The target is an IPExxxVDY family protein from Flavobacteriales, possibly a single domain of it.

Target sequence: MAKVKHYTLDEIVEDDFSLIAIHSSCEGYYLAFLLNSHCKSSFVQSKNSKVSKQQMDYPFESYEWIDPINGIEIRIISNKHLIFQDENQKGSSLFDLPKTKELYLVKDLKDVDYIIKIKTGIETQLLLDKMESIVQISYRYLIDQSQLNLDLIKT

The binder is a 65-residue minibinder that starts as: NKIERKIERLEEIKQELQYEIEKAESSKDKDEEEIAELERMYAFAEDIYKQAKEQLEELIKKANQ

The predicted pose of the binder on its target:
């Protein structure tokens, strides 16, 4: 036997996750703090905050709760990022206010402030129920993914 | 300014957590799990605080050029 070919059946990865929409005026660090306090979570700021698509560099603010021992992988991701465009020579004018461009993680949900991505570890409805005590969350719901562009969420 | 407000708020959070940790450590019915939770929340606030301070230092350096 000169050669053995190995086919790994586990290389087909399905991006299977739940998404919770969060409406809150809190800054992201404070939302993560409130979740840690009320839901006994352990979110920390993501130090690798780059979106890992090769063509993309969208620095959405994010927090992560990753506990391999208990099988937890959950992220809080800001749905909006502001780009300040003062450096754009083509449109710049002394009589205009500086331009800002808004980028969205999920463009179809522009009114959502944060998205919680649950890959594993907690039942989605359980986490939704635990958030009830956080008065700073004005509205929360399970996102129906079926008609959304989720390209920036998939890693 | 937004970054300075974030730093001030984080200083308040850290101070409140330090107080709660000291109170829990001196309690007659000491709850080690509660203390560990409070210490994790303090570490979170400290990490964000350090990053905000570094960001402010970079802004000050640019303003002085």
């Amino acid at each position: 036997m000169a050669k053995v070919k190995h086919y790994t059946l586990d290389e087909i990865v399905e991006d299977d996750f739940s998404l919770i929409a969060i409406h809150s005026s809190c800054e992201g660090y404070y939302l993560a703090f409130l979740l840690n306090s009320h839901c006994k979570s352990s979110f920390v700021q993501s130090k690798n905050s780059k979106v890992s698509k090769q063509q993309m560099d969208y620095p959405f603010e994010s927090y992560e709760w990753i506990d391999p021992i208990n099988g937890i992988e959950i992220r809080i991701i800001s749905n909006k990022h502001l780009i300040f465009q003062d450096e754009n020579q083509k449109g710049s004018s002394l009589f205009d206010l500086p331009k800002t461009k808004e980028l969205y993680l999920v463009k179809d949900l522009k009114d959502v402030d944060y998205i919680i991505k649950i890959k594993t570890g907690i039942e989605t409805q359980l986490l939704l129920d635990k958030m009830e005590s956080i008065v700073q969350i004005s509205y929360r719901y399970l996102i129906d993914q079926s008609q959304l562009n989720l390209d920036l969420i998939k890693t | 300014n937004k970054i300075e407000r974030k730093i001030e708020r984080l200083e308040e959070i850290k101070q409140e957590l330090q107080y709660e940790i000291e109170k829990a450590e001196s309690s007659k019915d000491k709850d080690e799990e509660e203390i560990a939770e409070l210490e994790r929340m303090y570490a979170f606030a400290e990490d964000i605080y350090k990053q905000a301070k570094e960001q402010l230092e970079e802004l000050i350096k640019k303003a002085n050029q």

The site is a helical stretch of the target bearing Tyr29, Tyr30, Ala32, Phe33, Asn36 and Ser37, flanked by loop residues Glu27 and Lys40 through Gln45, with Tyr63 on a strand. Two binder helices lie against it. All structures and binding outcomes here are computational estimates, and none has been measured.

Each variant is built on, and compared with, the best design so far, called the parent sequence. Edits always refer to binder residues and carry forward only when they improve on it.

## Variant 1: Arg40Thr and Ile48Thr

On the binder's second helix, Arg40 grazes target Ser42, while Ile48 rests against target Tyr29 and Gln45. Assuming the binder acquires threonine at both positions, the complex is predicted to be far less stable. No reliable binding arrangement emerges. A smaller, more polar residue at 48 may cover Tyr29 poorly, though the edits cannot be separated.

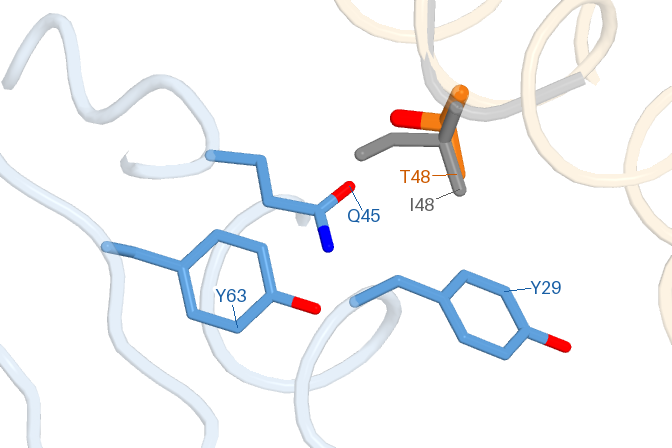
Ile48Thr near target Tyr29, Gln45 and Tyr63, with the old side chain gray, the new one orange and target residues blue. In every panel, a dashed line is a polar contact in that particular model; the text follows the consensus of the predictions, so the two can differ.

## Variant 2: Asp47Glu and Ile48Leu

Asp47, also on the second helix, only brushes target Lys47, and Ile48 meets target Tyr29 and Gln45. These two conservative edits leave a weaker predicted binder, whose placement is uncertain. Leucine is as hydrophobic as isoleucine but branches differently, so shape may matter at 48, unless the longer acid at 47 is responsible.

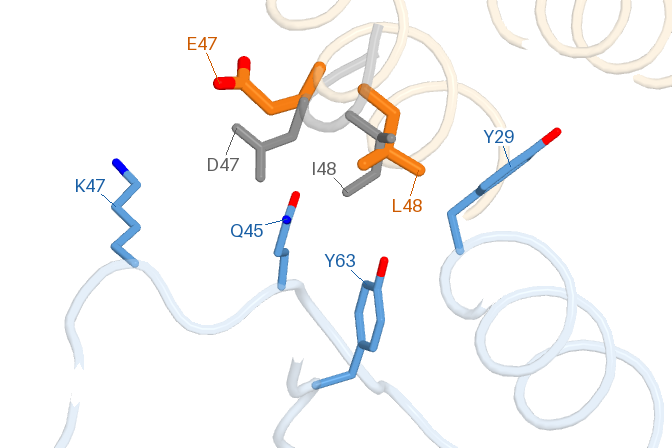
Ile48Leu and Asp47Glu near target Tyr29, Gln45, Lys47 and Tyr63.

## Variant 3: Lys6Ile and Phe44Leu

Lys6, on the first helix, lies against target Tyr29. Phe44, on the second, nestles among target Tyr29, Ala32, Phe33, Phe43, Val44 and Tyr63. This variant is expected to show much weaker binding than the parent sequence. The model finds no convincing complex. Leucine may underfill the pocket and isoleucine removes a charge, and either could be costly.

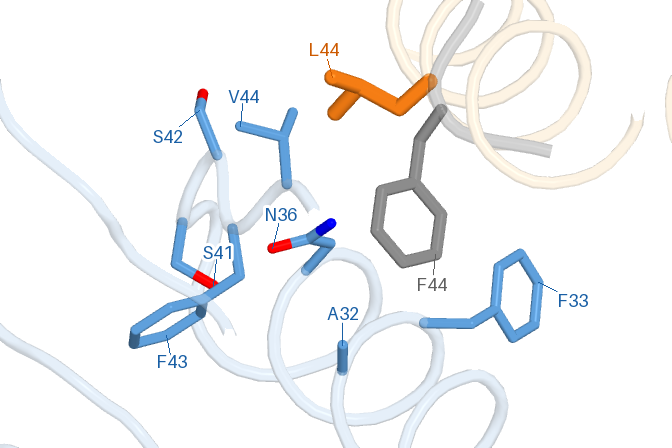
Phe44Leu among target Ala32, Phe33, Asn36, Phe43 and Val44.

## Variant 4: Phe44Asn and Asp47Ser

Phe44 fills its largely hydrophobic pocket, while Asp47 sits at the fringe by target Lys47. The thing to know about this pair of edits is that it weakens the predicted interaction.

Asn44 touches only target Asn36, Ser47 skims target Val44, and the binder shifts. Its Lys6 gains a hydrogen bond to target Gln45, and its Arg9 and Ala45 settle against target Tyr29 and Phe33 respectively, but Ile48 and Gln51 lose their contacts. The new interactions apparently cannot make up for these losses and the vacated pocket.

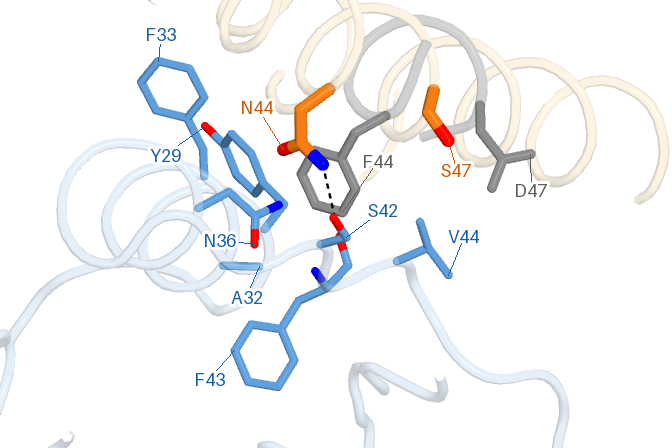
Phe44Asn and Asp47Ser near target Tyr29, Phe33, Asn36 and Val44.

## Variant 5: Lys6Phe and Glu37Ala

Lys6 leans on target Tyr29, and Glu37, on the second helix, lightly touches target Asn36, Ser37 and Lys40. With both edits, the computed complex is far less stable and has no well-defined geometry. A rigid, uncharged ring at 6 may suit the neighborhood of target Glu27 poorly, but the loss of Glu37 could also contribute.

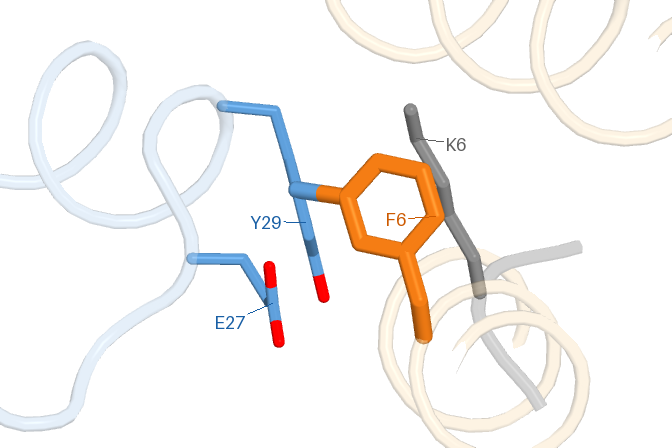
Lys6Phe beside target Glu27 and Tyr29.

## Variant 6: Leu17Pro

Leu17, on the first helix, contacts target Phe33. Leu17Pro leaves a binder predicted to be about equally good, so the parent sequence stays. Pro17 makes no lasting contact with the target, suggesting that the leucine contributes little. Proline usually disrupts helices, and the contacts do not explain why it is tolerated here.

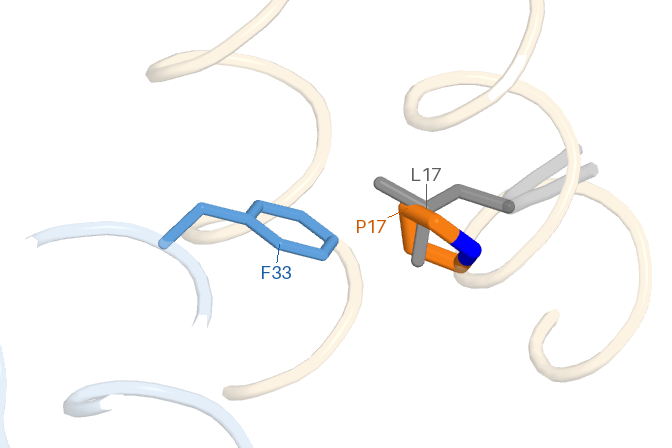
Leu17Pro near target Phe33.

## Variant 7: Phe44His and Asp47Ser

Phe44 is enclosed by target residues including Tyr29, Phe33 and Phe43, and Asp47 just reaches target Lys47. The variant is expected to bind far more weakly than the parent sequence, and it cannot be placed reliably. Histidine keeps a ring but is smaller and more polar, probably a poor match for this pocket. Asp47Ser again prevents a clean attribution.

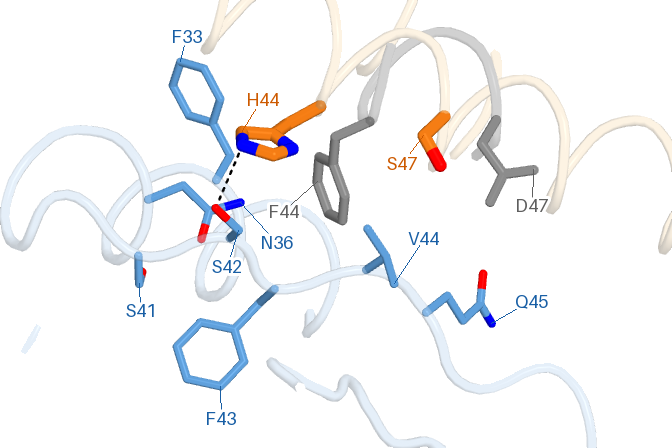
Phe44His and Asp47Ser near target Phe33, Asn36, Phe43, Val44 and Gln45.

## Variant 8: Gln51Met

Gln51, further along the second helix, hydrogen-bonds to target Gln45. Gln51Met leaves the predicted interaction essentially alone and is not kept. Methionine lies against the same glutamine, so nonpolar contact from a similarly long side chain seems able to stand in for the hydrogen bond.

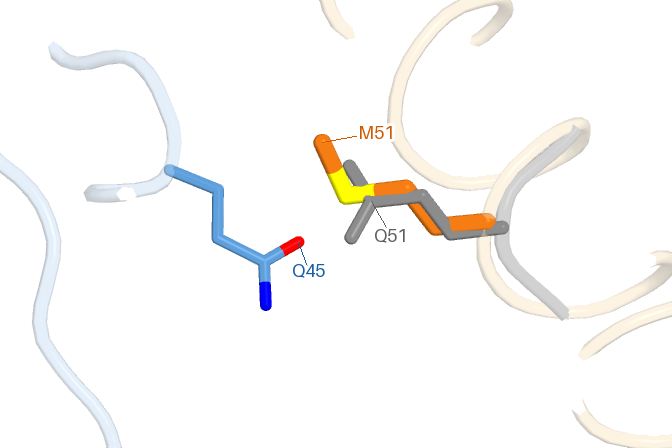
Gln51Met beside target Gln45.

## Variant 9: Lys6Leu

Lys6 runs along target Tyr29, near target Glu27. Assuming the binder acquires Lys6Leu alone, the modelled complex is far less stable, with no dependable arrangement. This isolates position 6 and shows that hydrophobicity is not enough there. Lysine probably suits it by offering both a flexible carbon chain to the ring and a positive tip near the acid.

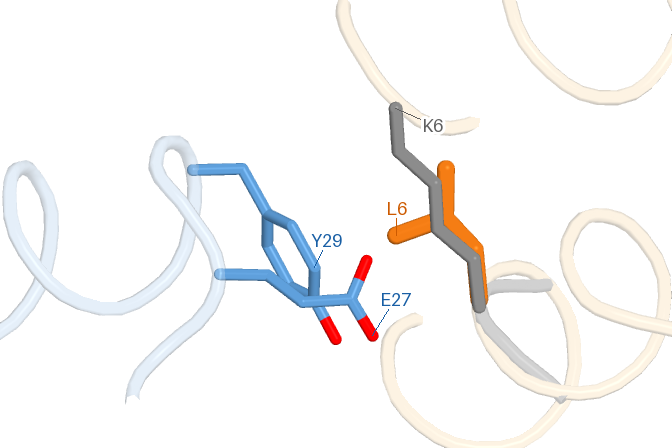
Lys6Leu, laid onto the parent sequence's pose, beside target Glu27 and Tyr29.

## Variant 10: Lys6Arg and Arg9His

Lys6 contacts target Tyr29. One helical turn away, Arg9 forms a salt bridge with target Glu27 and a hydrogen bond to Tyr29. Together, the edits make a much stronger predicted binder, which becomes the parent sequence.

Arg6 stays against Tyr29 and forms salt bridges with target Glu27 and Glu61. His9 keeps the hydrogen bond to Tyr29 and also lies against that ring and target Tyr30. Charge pairing thus moves to position 6 while position 9 covers the tyrosines. That division of labor may explain the gain, though neither edit is tested alone.

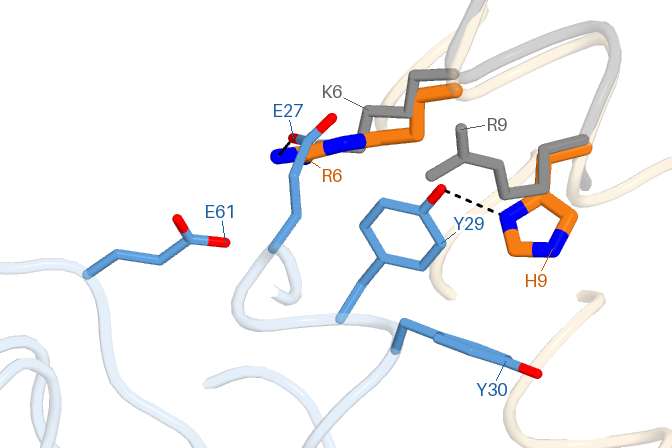
Lys6Arg and Arg9His with target Glu27, Tyr29, Tyr30 and Glu61.

## Variant 11: Ile48Arg

Ile48 sits against target Tyr29 and Gln45. The Ile48Arg variant is expected to show far weaker binding than the parent sequence, and no credible complex forms in the model. A long, charged side chain probably cannot fit this snug spot. Together with the threonine and leucine variants, this points to a preference for isoleucine's shape and hydrophobicity.

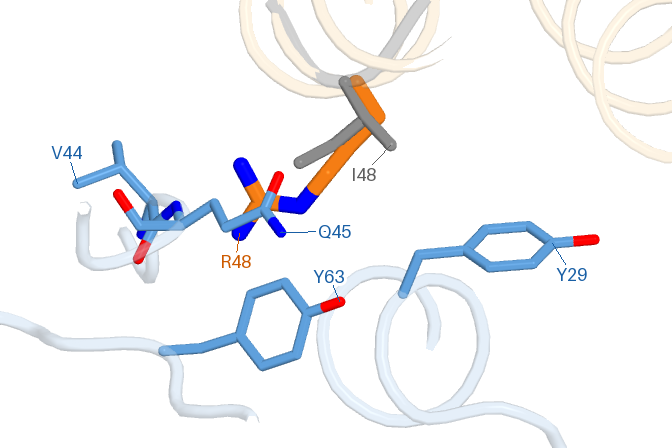
Ile48Arg, laid onto the parent sequence's pose, near target Tyr29, Val44, Gln45 and Tyr63.

## Variant 12: Glu37His

In the current parent sequence, Glu37 forms a salt bridge with target Lys40. Glu37His strengthens the predicted interaction and is carried forward.

His37 hydrogen-bonds to the backbone of target Asn36 and rests against Lys40, while binder Met41 gains contact with Asn36. Salt bridges at an exposed edge are often worth little, and a closer fit to the end of the target helix plausibly outweighs this one.

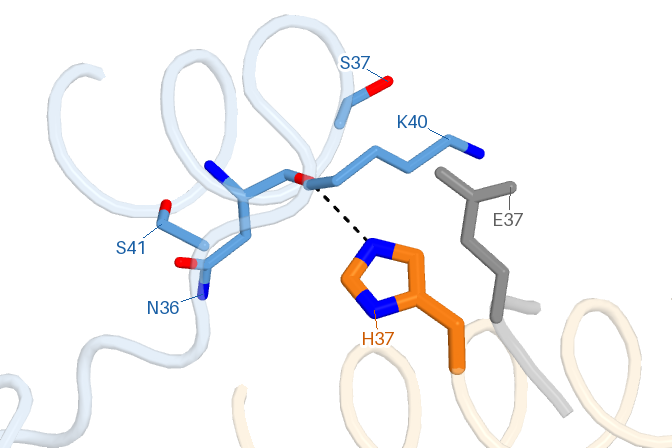
Glu37His near target Asn36, Ser37, Lys40 and Ser41.

## Variant 13: His9Phe and Leu17Gln

His9 hydrogen-bonds to target Tyr29 and touches both it and Tyr30, while Leu17 meets target Phe33. With these edits, the complex is predicted to be about as stable as before, so neither is kept. Phe9 still covers both tyrosines, and Gln17 still reaches Phe33. The hydrogen bond at 9 looks dispensable, and position 17 again appears permissive.

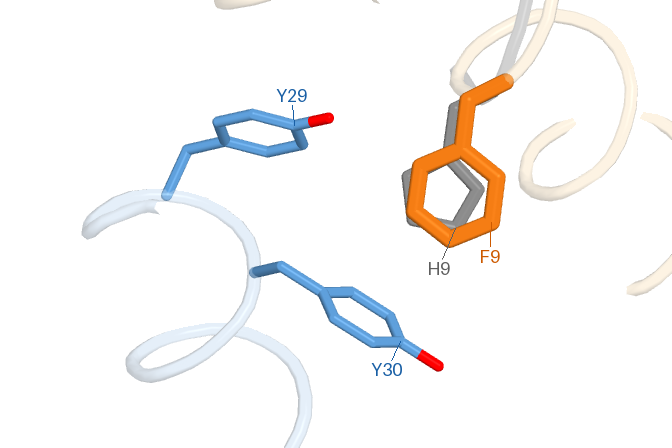
His9Phe against target Tyr29 and Tyr30.

## Variant 14: Ile13Val and Gln51His

Ile13, on the first helix, spans target Tyr30 and Phe33, and Gln51 hydrogen-bonds to target Gln45. The two edits leave a weaker predicted binder. The shorter Val13 keeps Phe33 but loses Tyr30, and His51 only grazes Gln45. Methionine at 51 gave up the hydrogen bond without penalty but stayed in close contact, so reduced packing at either position is the likelier cause.

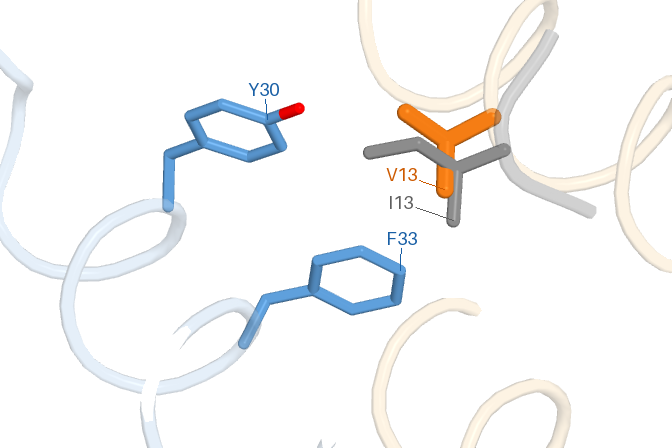
Ile13Val near target Tyr30 and Phe33.

## Variant 15: Asp47His

Asp47 has no persistent target contact in the current parent sequence. The Asp47His variant is expected to bind on par with it and is not adopted. His47 just brushes target Gln45. The position appears peripheral, which hints that the earlier losses involving it owe more to the accompanying edits at 44 and 48.

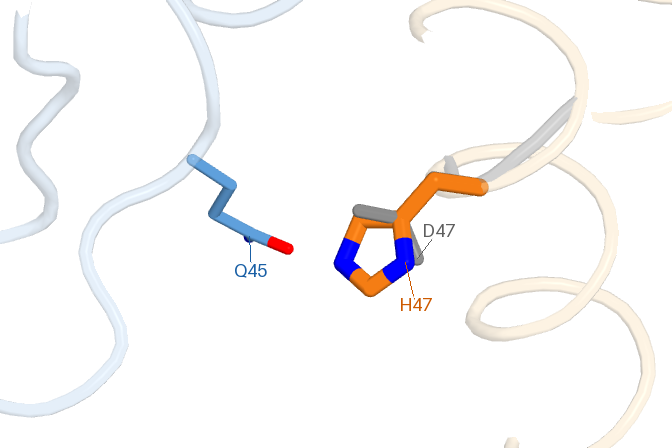
Asp47His near target Gln45.

## Variant 16: Asn1Ser

Asn1, in the loop at the binder's amino terminus, makes no regular contact with the target. Asn1Ser leaves the computed interaction about the same and is not kept. Serine also stays clear of the target, so this swap of small polar residues has little opportunity to matter.

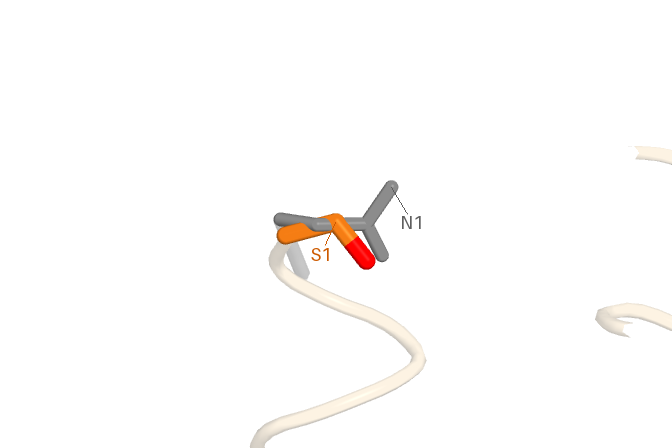
Asn1Ser, with no target residue close enough to be drawn.

## Variant 17: Arg40Gln

Arg40 now hydrogen-bonds to target Ser42. Assuming the binder acquires Arg40Gln, the complex is predicted to be about as stable as before, and the parent sequence stands. Glutamine makes a hydrogen bond to the same serine, suggesting that a polar group with enough reach suffices without the positive charge.

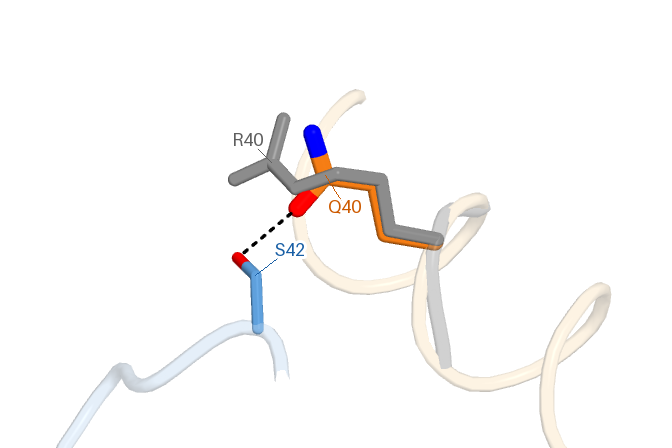
Arg40Gln beside target Ser42.

## Variant 18: Arg6Tyr and Met41Phe

Arg6 pairs with target Glu27 and lies on Tyr29. Met41, on the second helix, fits against target Phe33, Asn36 and Ser37. These edits leave a far weaker predicted binder, with no trustworthy placement. Tyrosine removes the charge at 6, as in the other poorly faring variants there, and a rigid ring at 41 may crowd the target helix. Their shares of the loss are unknown.

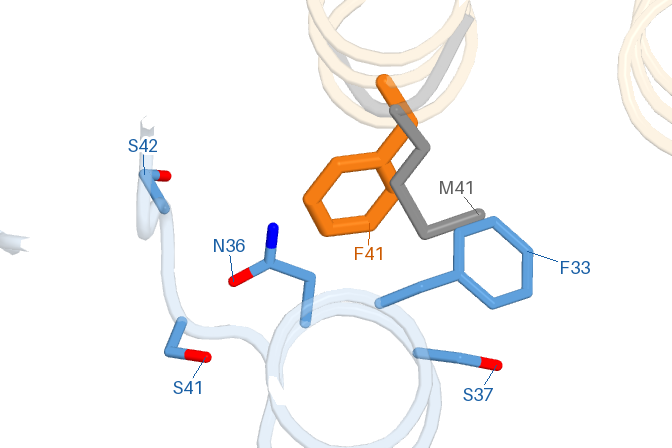
Met41Phe, laid onto the parent sequence's pose, near target Phe33, Asn36 and Ser37.

## Variant 19: Arg6Lys and His9Leu

Arg6 engages target Glu27 and Tyr29, while His9 contacts target Tyr29 and Tyr30 and hydrogen-bonds to the former. The variant is expected to bind on par with the parent sequence, so it is not kept.

Lys6 stays on Tyr29 without the salt bridge, and Leu9 covers both tyrosines without the hydrogen bond. Binder Leu17 also loses touch with target Phe33, and binder Phe44 with target Phe43. A positive residue at 6 therefore seems sufficient without a fixed ion pair, and the gain in variant 10 may owe much to better packing at 9.

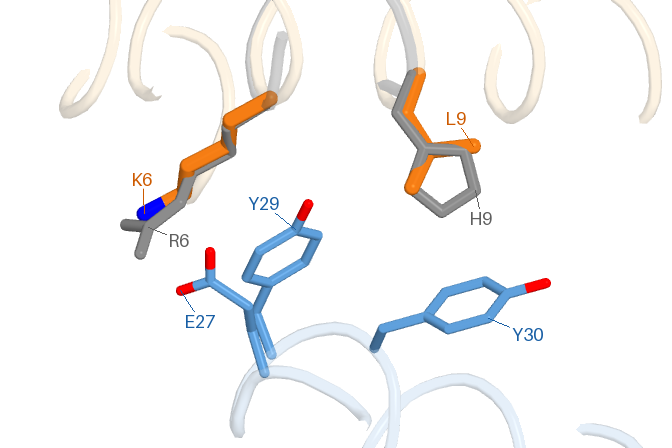
His9Leu and Arg6Lys near target Glu27, Tyr29 and Tyr30.

## The resulting design

The best design overall is variant 12, carrying Lys6Arg, Arg9His and Glu37His. It is predicted to bind far better than the starting design, and its interface is modelled with confidence.

Final sequence: NKIERRIEHLEEIKQELQYEIEKAESSKDKDEEEIAHLERMYAFAEDIYKQAKEQLEELIKKANQ

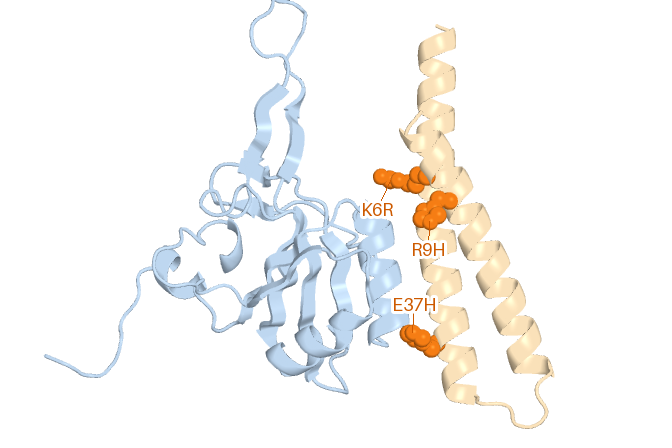
The final complex, with the target pale blue, the binder pale orange and the side chains that differ from the start as orange spheres.

## What the target wants

The predictions favor covering the target's aromatic patch of Tyr29, Tyr30 and Phe33 with well-fitted side chains. On the binder's second helix, that means phenylalanine in the pocket at 44 and isoleucine against target Tyr29 and Gln45 at 48. Every variant replacing either fares worse, although only Ile48Arg is tested alone.

On the first helix, they favor arginine or lysine at 6, near target Glu27, and histidine, phenylalanine or leucine across the tyrosines at 9. Leu10, never varied, also contacts Tyr29, and isoleucine at 13 bridges Tyr30 and Phe33.

At the edges, histidine is preferred to glutamate at 37, beside target Asn36 and Lys40. Position 40 accepts arginine or glutamine, position 51 accepts glutamine or methionine, and positions 1, 17 and 47 show some latitude.

The predictions argue against uncharged hydrophobic or aromatic residues at 6, smaller or polar residues at 44, and a long charged residue at 48. On the less certain evidence of paired edits, they also discourage shortening Ile13, replacing Ile48 with leucine or threonine, and swapping flexible Met41 for a bulky ring.